# Swapping side chains on a minibinder against a bL12 domain protein

The target was the large ribosomal subunit protein bL12 C-terminal domain-containing protein from Chloroflexota.

Target sequence: MPTEAEFLALQSRVSELEDRLQFLYRRLGIDYADPGSDPALSSQFQDALRRGNKIEAIKIYRESTGVGLAEAKRAVDEIEVRLGH

Starting binder sequence: SYPLEAARFIIEKLGEAASIETLEEFLELVEEAPASQARSAFLLAVDLVDDATGAQYGEKYAGIEFSPEESREVKKLMIRLLKKIIKEKKAAAQ

Folding the sequences together gives this model.
């Protein structure tokens, strides 16, 4: 069991690494969803669906989750149903 | 034109690298999409190739732009090539 001090240090290091990742993605021009965030909540993903660009939504979903094409297509189809598209 | 040459190259690479199932899933998406989304479809194909091969064609094509006419032509070309490749792969598998 980590001590409270060790746990807080690990949390700080994780936060620091997440900030560095966000900076790199902004520098590269890629919108990065927070780890643990649902890709369906990302502004880029939602914007793609609002424009009717299902292919772009699938592309964003794959980039965020690492899943294959078939799984991403099913997930995006389910999200469209849930959101009433 | 450059978009048509790029699309031919990438779809041929995808046909070499991907399963028939993946090619059929991708073909369905391209057929359903309006021509205005041909650039997005092309870039998804690029991603699929890079994932399968370890290449970085996404960097090469990141700035590619399609005119409306090129979008219509690229969509038609991708569908024609995907159908041809799927047919050839299914015949070879028998």
């Amino acid at each position: 069991m980590p001590t409270e001090a060790e746990f807080l240090a690990l949390q700080s290091r994780v936060s620091e690494l997440e900030d560095r990742l966000q900076f790199l993605y902004r520098r590269l021009g890629i919108d990065y969803a927070d780890p643990g965030s649902d890709p369906a909540l990302s502004s880029q993903f939602q914007d793609a669906l609002r424009r009717g660009n299902k292919i772009e939504a699938i592309k964003i979903y794959r980039e965020s989750t690492g899943v294959g094409l078939a799984e991403a297509k099913r997930a995006v189809d389910e999200i469209e149903v849930r959101l009433g598209h | 034109s450059y978009p048509l040459e790029a699309a031919r190259f990438i779809i041929e690479k995808l046909g070499e690298a991907a399963s028939i199932e993946t090619l059929e899933e991708f073909l369905e998406l391209v057929e359903e999409a309006p021509a205005s989304q041909a650039r997005s479809a092309f870039l998804l194909a690029v991603d699929l190739v890079d994932d399968a091969t370890g290449a970085q064609y996404g960097e090469k094509y990141a700035g590619i732009e399609f005119s409306p006419e090129e979008s219509r032509e690229v969509k038609k070309l991708m569908i024609r090539l995907l159908k041809k490749i799927i047919k050839e792969k299914k015949a070879a598998a028998q």

All structures and binding effects described here were predicted by computation, and none was measured.

## Round 1

The binder first received Glu25Trp + Ala33Gly. Glu25 had rested against target Leu69 and Ala70, while Ala33 grazed target Ile55. As I read the prediction, the pair was a large loss for binding. The variant could not be placed reliably, leaving the cause unclear. The starting design remained the parent sequence, the best so far and the basis for the next swaps.

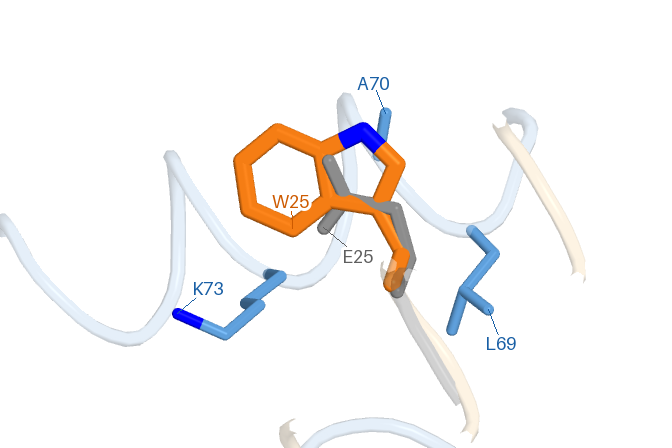
Glu25Trp near target Leu69, Ala70 and Lys73, with the old side chain gray, the new one orange and target residues blue. The close-ups each come from a single predicted structure, whose polar contacts are dashed; the description keeps to bonds found in a majority of the models.

## Round 2

Leu29Arg + Ser40Gln replaced a leucine nestled against target Ile55, Ile58 and Lys73, and a serine that touched target Ile55 and hydrogen-bonded to Asn53 and Glu56. With these swaps, predicted affinity fell steeply. No dependable complex emerged. Arginine plausibly suited the greasy patch beside a lysine poorly, though glutamine may also have crowded its site.

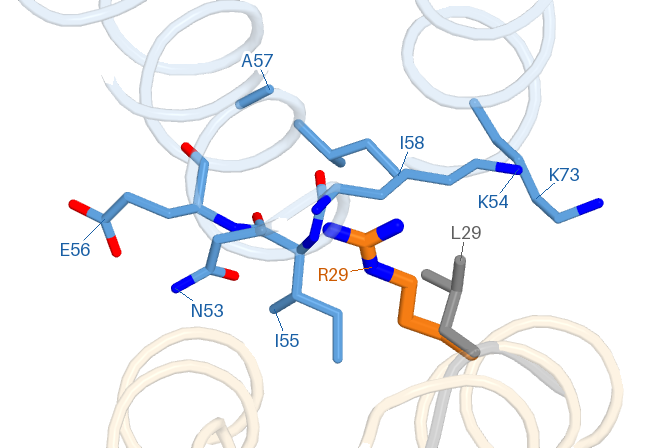
Leu29Arg, overlaid on the earlier pose, near target Ile55, Ile58 and Lys73.

## Round 3

Next came Glu25Pro + Phe26Leu + Glu28Phe + Glu32Gly. Glu25 had contacted target Leu69 and Ala70, and Glu28 formed a salt bridge with target Lys73. Phe26 and Glu32 brushed target Leu69 and Lys54, respectively. For this variant, computed affinity dropped far below the parent sequence's. The salt bridge disappeared, as did binder Ser40's hydrogen bond to target Glu56. Pro25 kept the old packing, but proline and glycine may have destabilized the binder's second helix.

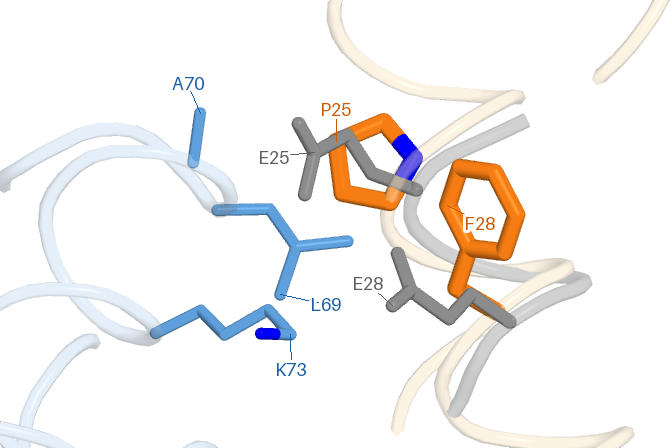
Glu25Pro + Glu28Phe beside target Leu69, Ala70 and Lys73.

## Round 4

Leu48Ile + Asp51Gln changed a leucine touching target Leu69 and an aspartate salt-bridged to target Arg62. To my eye, this was a predicted gain for binding, and it became the parent sequence. Ile48 kept the packing, and Gln51 hydrogen-bonded to the same arginine. Removing a negative charge one helical turn from binder Asp47 may have eased repulsion, although neither swap was tested alone.

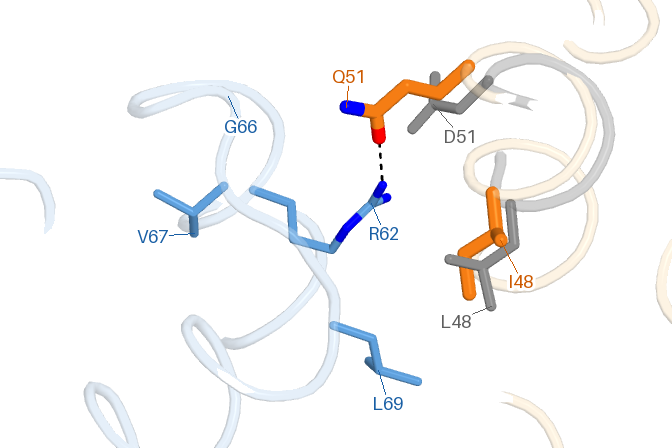
Leu48Ile + Asp51Gln with target Arg62 and Leu69.

## Round 5

This round combined Glu25Lys + Ala41Asn + Leu44Phe + Asp47Gly. Glu25 had met target Leu69 and Ala70, Ala41 target Ile55, and Leu44 target Ile55, Ile58 and Lys59. Asp47 paired with target Arg62, close to the like-charged Glu63. With these changes, modelled affinity fell sharply. The binder's position became uncertain, perhaps because polar Asn41 and bulky Phe44 disturbed the hydrophobic packing.

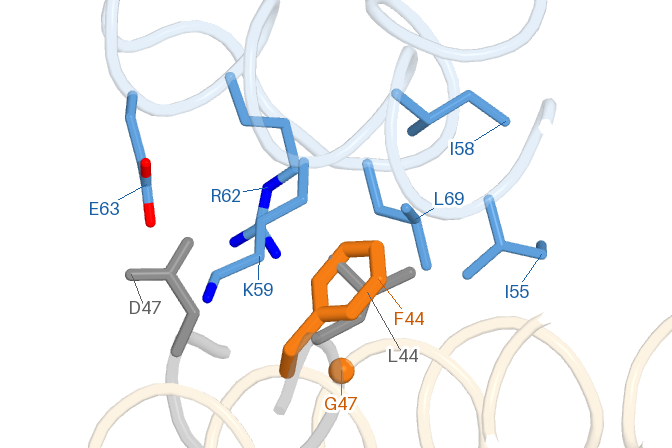
Leu44Phe + Asp47Gly facing target Ile55, Ile58, Lys59, Arg62 and Glu63.

## Round 6

The swaps were Gln37Asp + Ala41Met + Tyr57Phe + Leu77Glu. Gln37 had hydrogen-bonded to the backbone of target Gly52 and leaned on Asn53, and Ala41 touched target Ile55. The others lacked steady target contacts. For this variant, expected affinity fell relative to the parent sequence. Asp37 lost the hydrogen bond, while Met41 kept its contact. New packing by binder Leu29 and Ala33 evidently did not compensate, and Glu77 may have unsettled the binder's own fold.

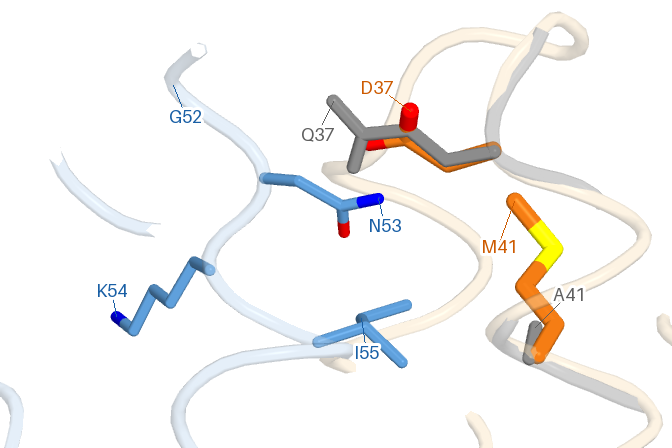
Gln37Asp + Ala41Met near target Gly52, Asn53 and Ile55.

## Round 7

Phe26Leu + Gln37His altered a ring lying against target Leu69 and the glutamine engaging target Gly52 and Asn53. The way I see it, this was a non-event for predicted binding, and the parent sequence stayed. Leu26 only skimmed target Leu69, and His37 rested on target Asn53 without the backbone hydrogen bond, which therefore seemed dispensable.

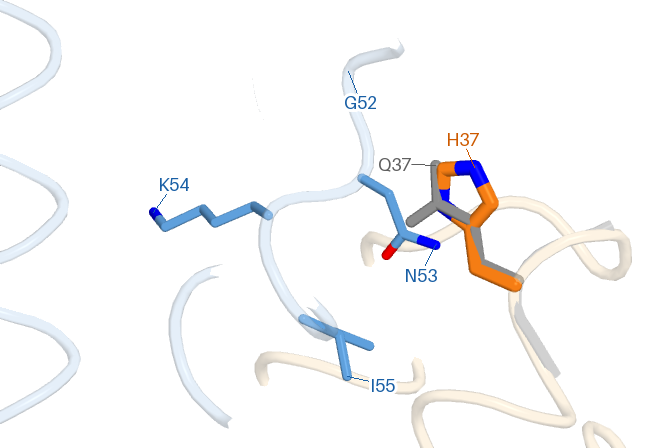
Gln37His beside target Gly52 and Asn53.

## Round 8

Phe26Tyr + Leu29Arg + Ser40Val + Leu44Phe followed. Phe26 had touched target Leu69, and the other three surrounded target Ile55, with Ser40 also hydrogen-bonding to target Asn53. With this set, computed affinity dropped heavily. No trustworthy arrangement was found. Arg29 and Phe44 had each appeared in an earlier large loss, suggesting that the patch disfavored charge or extra bulk.

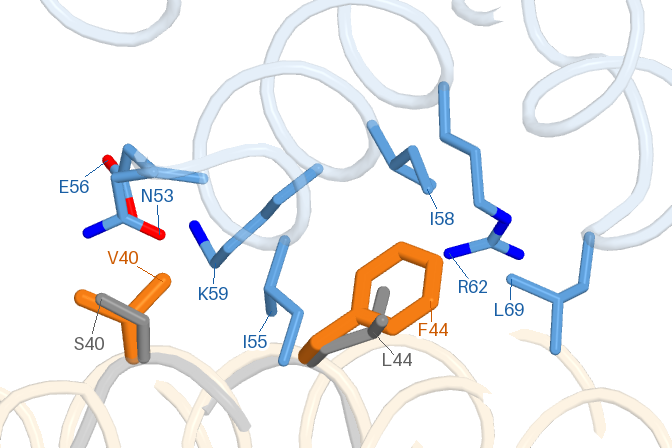
Ser40Val + Leu44Phe, overlaid on the earlier pose, near target Asn53, Ile55, Ile58 and Lys59.

## Round 9

Leu29Met + Ala33Lys replaced the leucine against target Ile55, Ile58 and Lys73, and the alanine grazing target Ile55. For this pair, predicted affinity sank far below that of the parent sequence. Met29 kept both isoleucine contacts but lost target Lys73, while Lys33 lay against target Lys54 and Ile55. Adjacent positive charges or the loss of leucine's branched shape could have been responsible.

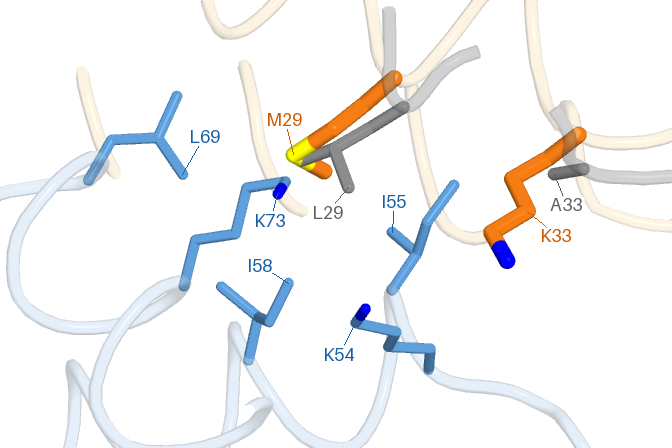
Leu29Met + Ala33Lys among target Lys54, Ile55, Ile58 and Lys73.

## Round 10

This variant carried Glu25Tyr + Ala33Ile + Gln37Leu + Gln51Trp. Glu25 had contacted target Leu69 and Ala70, and Ala33 brushed target Ile55. Gln37 and Gln51 hydrogen-bonded to target Gly52 and Arg62, respectively. I read the result as a large predicted loss for binding. Without a reliable complex, I could only suspect that bulky hydrophobic groups suited these mostly polar positions badly.

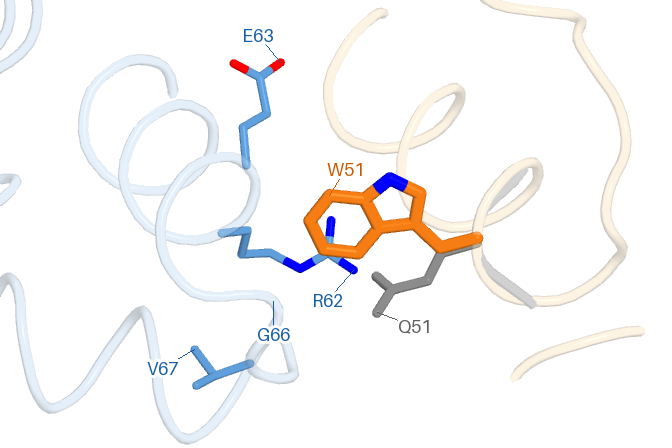
Gln51Trp, overlaid on the earlier pose, near target Arg62 and Glu63.

## Round 11

Glu25Phe + Glu28Ala + Leu43Glu + Ile48Gln came next. Glu25 and Ile48 had both touched target Leu69, Glu28 paired with target Lys73, and Leu43 lay along target Lys59. With these swaps, expected affinity fell a long way. The binder had no convincing placement. Making positions 43 and 48 polar may have weakened packing along its third helix.

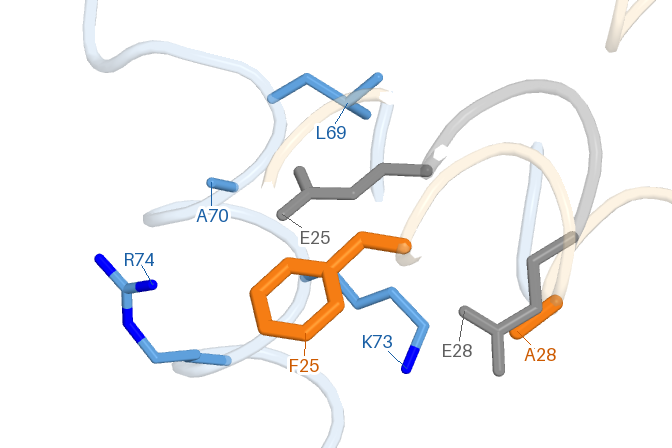
Glu25Phe + Glu28Ala near target Leu69, Ala70 and Lys73.

## Round 12

Glu28Gly + Leu43Tyr changed the salt-bridge partner of target Lys73 and the leucine against target Lys59. For this variant, modelled affinity stayed about level with the parent sequence, which was retained. Gly28 made no lasting contact, so the bridge appeared nonessential. Tyr43 still met target Lys59, probably because a ring can also cover lysine's hydrocarbon stem.

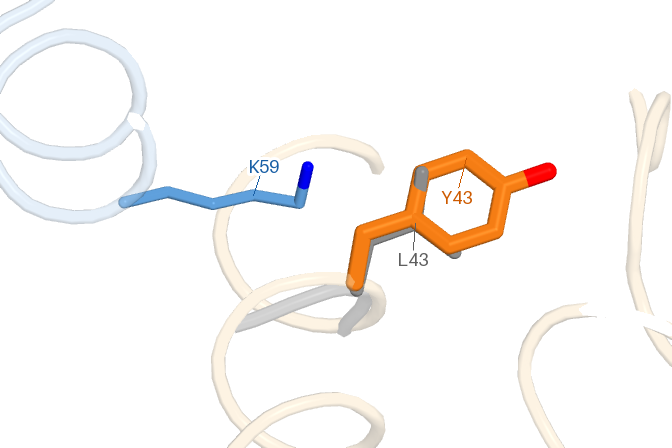
Leu43Tyr beside target Lys59.

## Round 13

The set was Phe26Leu + Glu28Gln + Gln37Leu + Ala41Asp. In order, the old residues had engaged target Leu69, Lys73, the Gly52–Asn53 loop and Ile55. As I see it, this was a heavy loss for predicted binding. No clear binding geometry emerged. Since positions 26, 28 and 37 had tolerated some change, my main suspect was Asp41, a charge facing hydrophobic target Ile55.

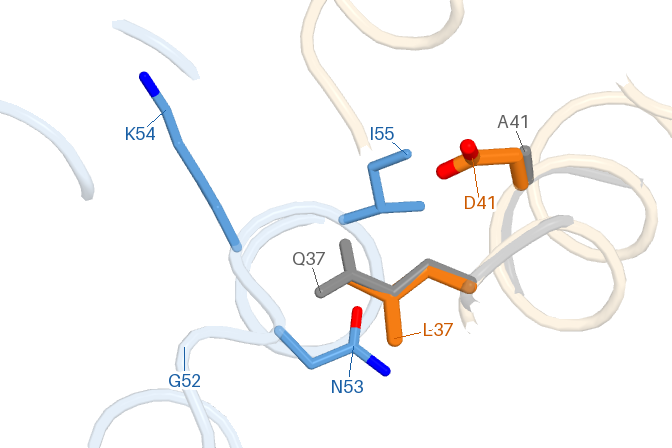
Gln37Leu + Ala41Asp, overlaid on the earlier pose, near target Gly52, Asn53 and Ile55.

## Round 14

Gln37His + Ile48Leu replaced the glutamine at target Gly52 and Asn53 and the isoleucine on target Leu69. With this pair, computed affinity stayed roughly where it was, and neither swap was kept. His37 touched target Asn53, and Leu48 still met target Leu69. That leucine could return so quietly hinted that round 4's gain owed more to position 51.

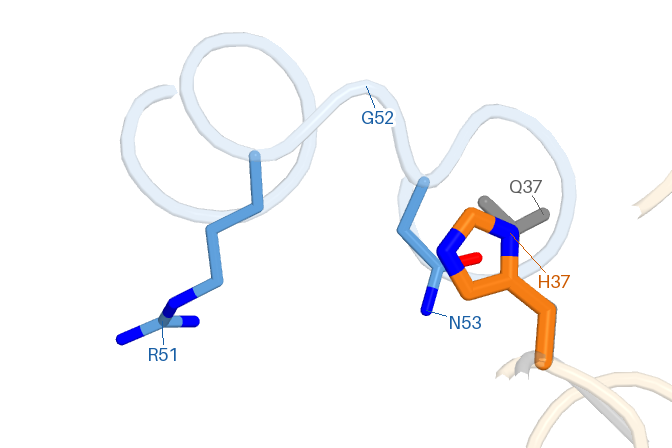
Gln37His near target Arg51, Gly52 and Asn53, with the old binder overlaid on the new pose.

## Round 15

This round tried Leu29Ala + Gln37Asp + Ala41Gly + Leu43Phe. Leu29 and Ala41 had both pressed on target Ile55, Gln37 engaged target Gly52 and Asn53, and Leu43 met target Lys59. For this variant, predicted affinity fell far short of the parent sequence's. Ala29 and Gly41 scarcely reached the target, probably leaving its hydrophobic patch underfilled. Phe43 kept its contact, and new interactions, including Asp37's hydrogen bond to target Asn53 and binder Glu32's salt bridge to target Lys54, did not make up the difference.

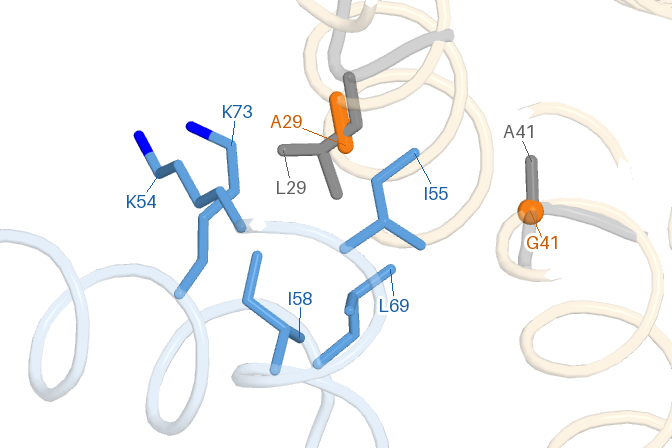
Leu29Ala + Ala41Gly facing target Ile55, Ile58 and Lys73.

## Round 16

The swaps were Phe26Leu + Gln37His + Asp47Gln + Gln51Asp. Phe26 had touched target Leu69, and Gln37 target Gly52 and Asn53. Asp47 formed a salt bridge with target Arg62 near the like-charged Glu63, while Gln51 hydrogen-bonded to that arginine. In my reading, this was a predicted gain for binding, and it became the parent sequence.

Gln47 hydrogen-bonded to the target's Arg62, Glu63 and Lys59 backbone, and Asp51 took over the salt bridge. Leu26 and His37 behaved as in round 7, where they had made little difference, pointing to positions 47 and 51. An amide both donates and accepts hydrogen bonds, so it likely suited the target's neighboring opposite charges better than an acid did.

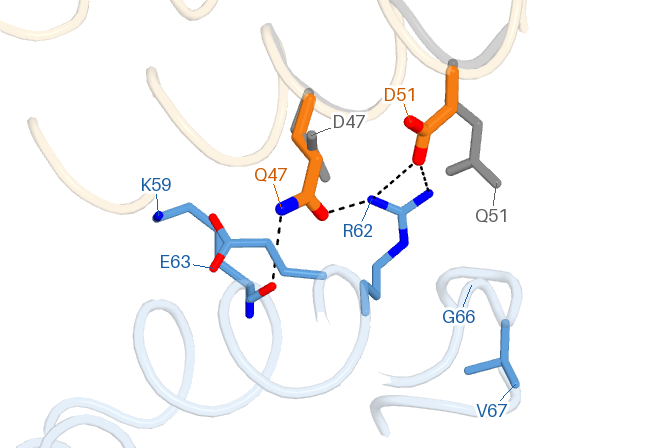
Asp47Gln + Gln51Asp with target Lys59, Arg62 and Glu63.

## Round 17

Val30Ala + Ala41Val + Leu44Lys + Gln47Glu followed. Val30 had grazed target Ile55, Ala41 sat against it, and Leu44 contacted target Ile55, Ile58, Lys59 and Leu69. Gln47 held the hydrogen bonds just described. With these swaps, modelled affinity plunged. The complex was too uncertain to interpret, but Lys44 would have put charge into hydrophobic packing, and Glu47 may have revived repulsion with target Glu63.

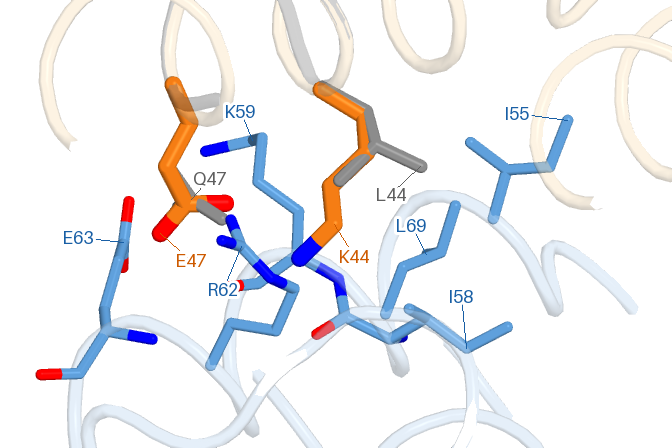
Leu44Lys + Gln47Glu, overlaid on the earlier pose, near target Ile55, Ile58, Arg62 and Glu63.

## Round 18

This variant carried Thr22Ser + Glu28Gln + His37Arg + Leu43Ala. Thr22 had brushed target Leu69, Glu28 paired with target Lys73, His37 touched target Asn53, and Leu43 met target Lys59. Relative to the parent sequence, its expected affinity fell greatly. No credible placement resulted. Arg37 may have been repelled by target Arg51 and Lys54, or Ala43 may have been too short to pack.

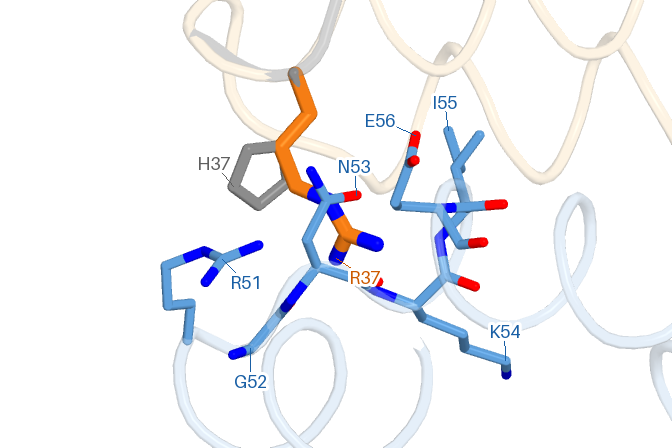
His37Arg, overlaid on the earlier pose, near target Arg51, Asn53 and Lys54.

## What the predictions favored

The best design came from round 16, and its predicted binding was far better than the starting design's. It carried Phe26Leu + Gln37His + Asp47Gln + Leu48Ile, with position 51 back at aspartate.

Final binder sequence: SYPLEAARFIIEKLGEAASIETLEELLELVEEAPASHARSAFLLAVQIVDDATGAQYGEKYAGIEFSPEESREVKKLMIRLLKKIIKEKKAAAQ

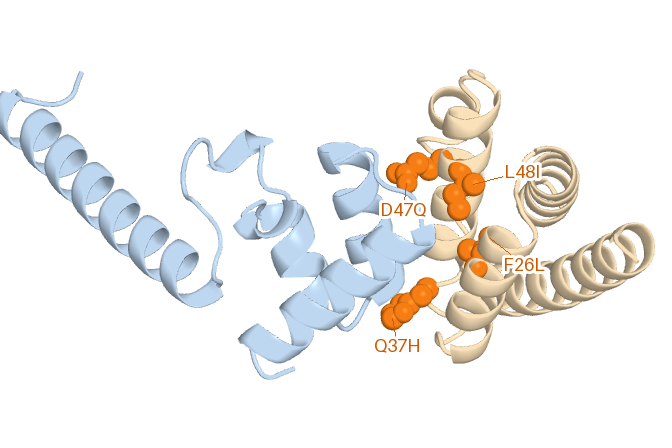
The whole final complex, with the target pale blue, the binder pale orange and side chains that differ from the start as orange spheres.

Because swaps always came in groups, preferences at single positions remained inferences. The predictions favored a closely fitted hydrophobic center, with binder Leu29 and Leu44 covering target Ile55 and Ile58, and small Ala41 alongside. Binder Ser40 supplied a compact hydrogen-bonding partner for target Asn53 and Glu56. Opposite target Arg62 and Glu63, one acid across binder positions 47 and 51 fared better than two, and Gln47 with Asp51 fared best.

The binder's rim was more forgiving. It accepted leucine or phenylalanine at 26, glutamine or histidine at 37, leucine or tyrosine at 43, leucine or isoleucine at 48, and loss of the Glu28 salt bridge. Glu25, which in the final design touched target Leu69 and Ala70 and paired with target Lys73, was replaced only in variants that fared much worse. Above all, the predictions favored avoiding charge or marked size changes at binder positions 29, 41 and 44, positive residues near target Lys54, and an acid at 47 beside target Glu63.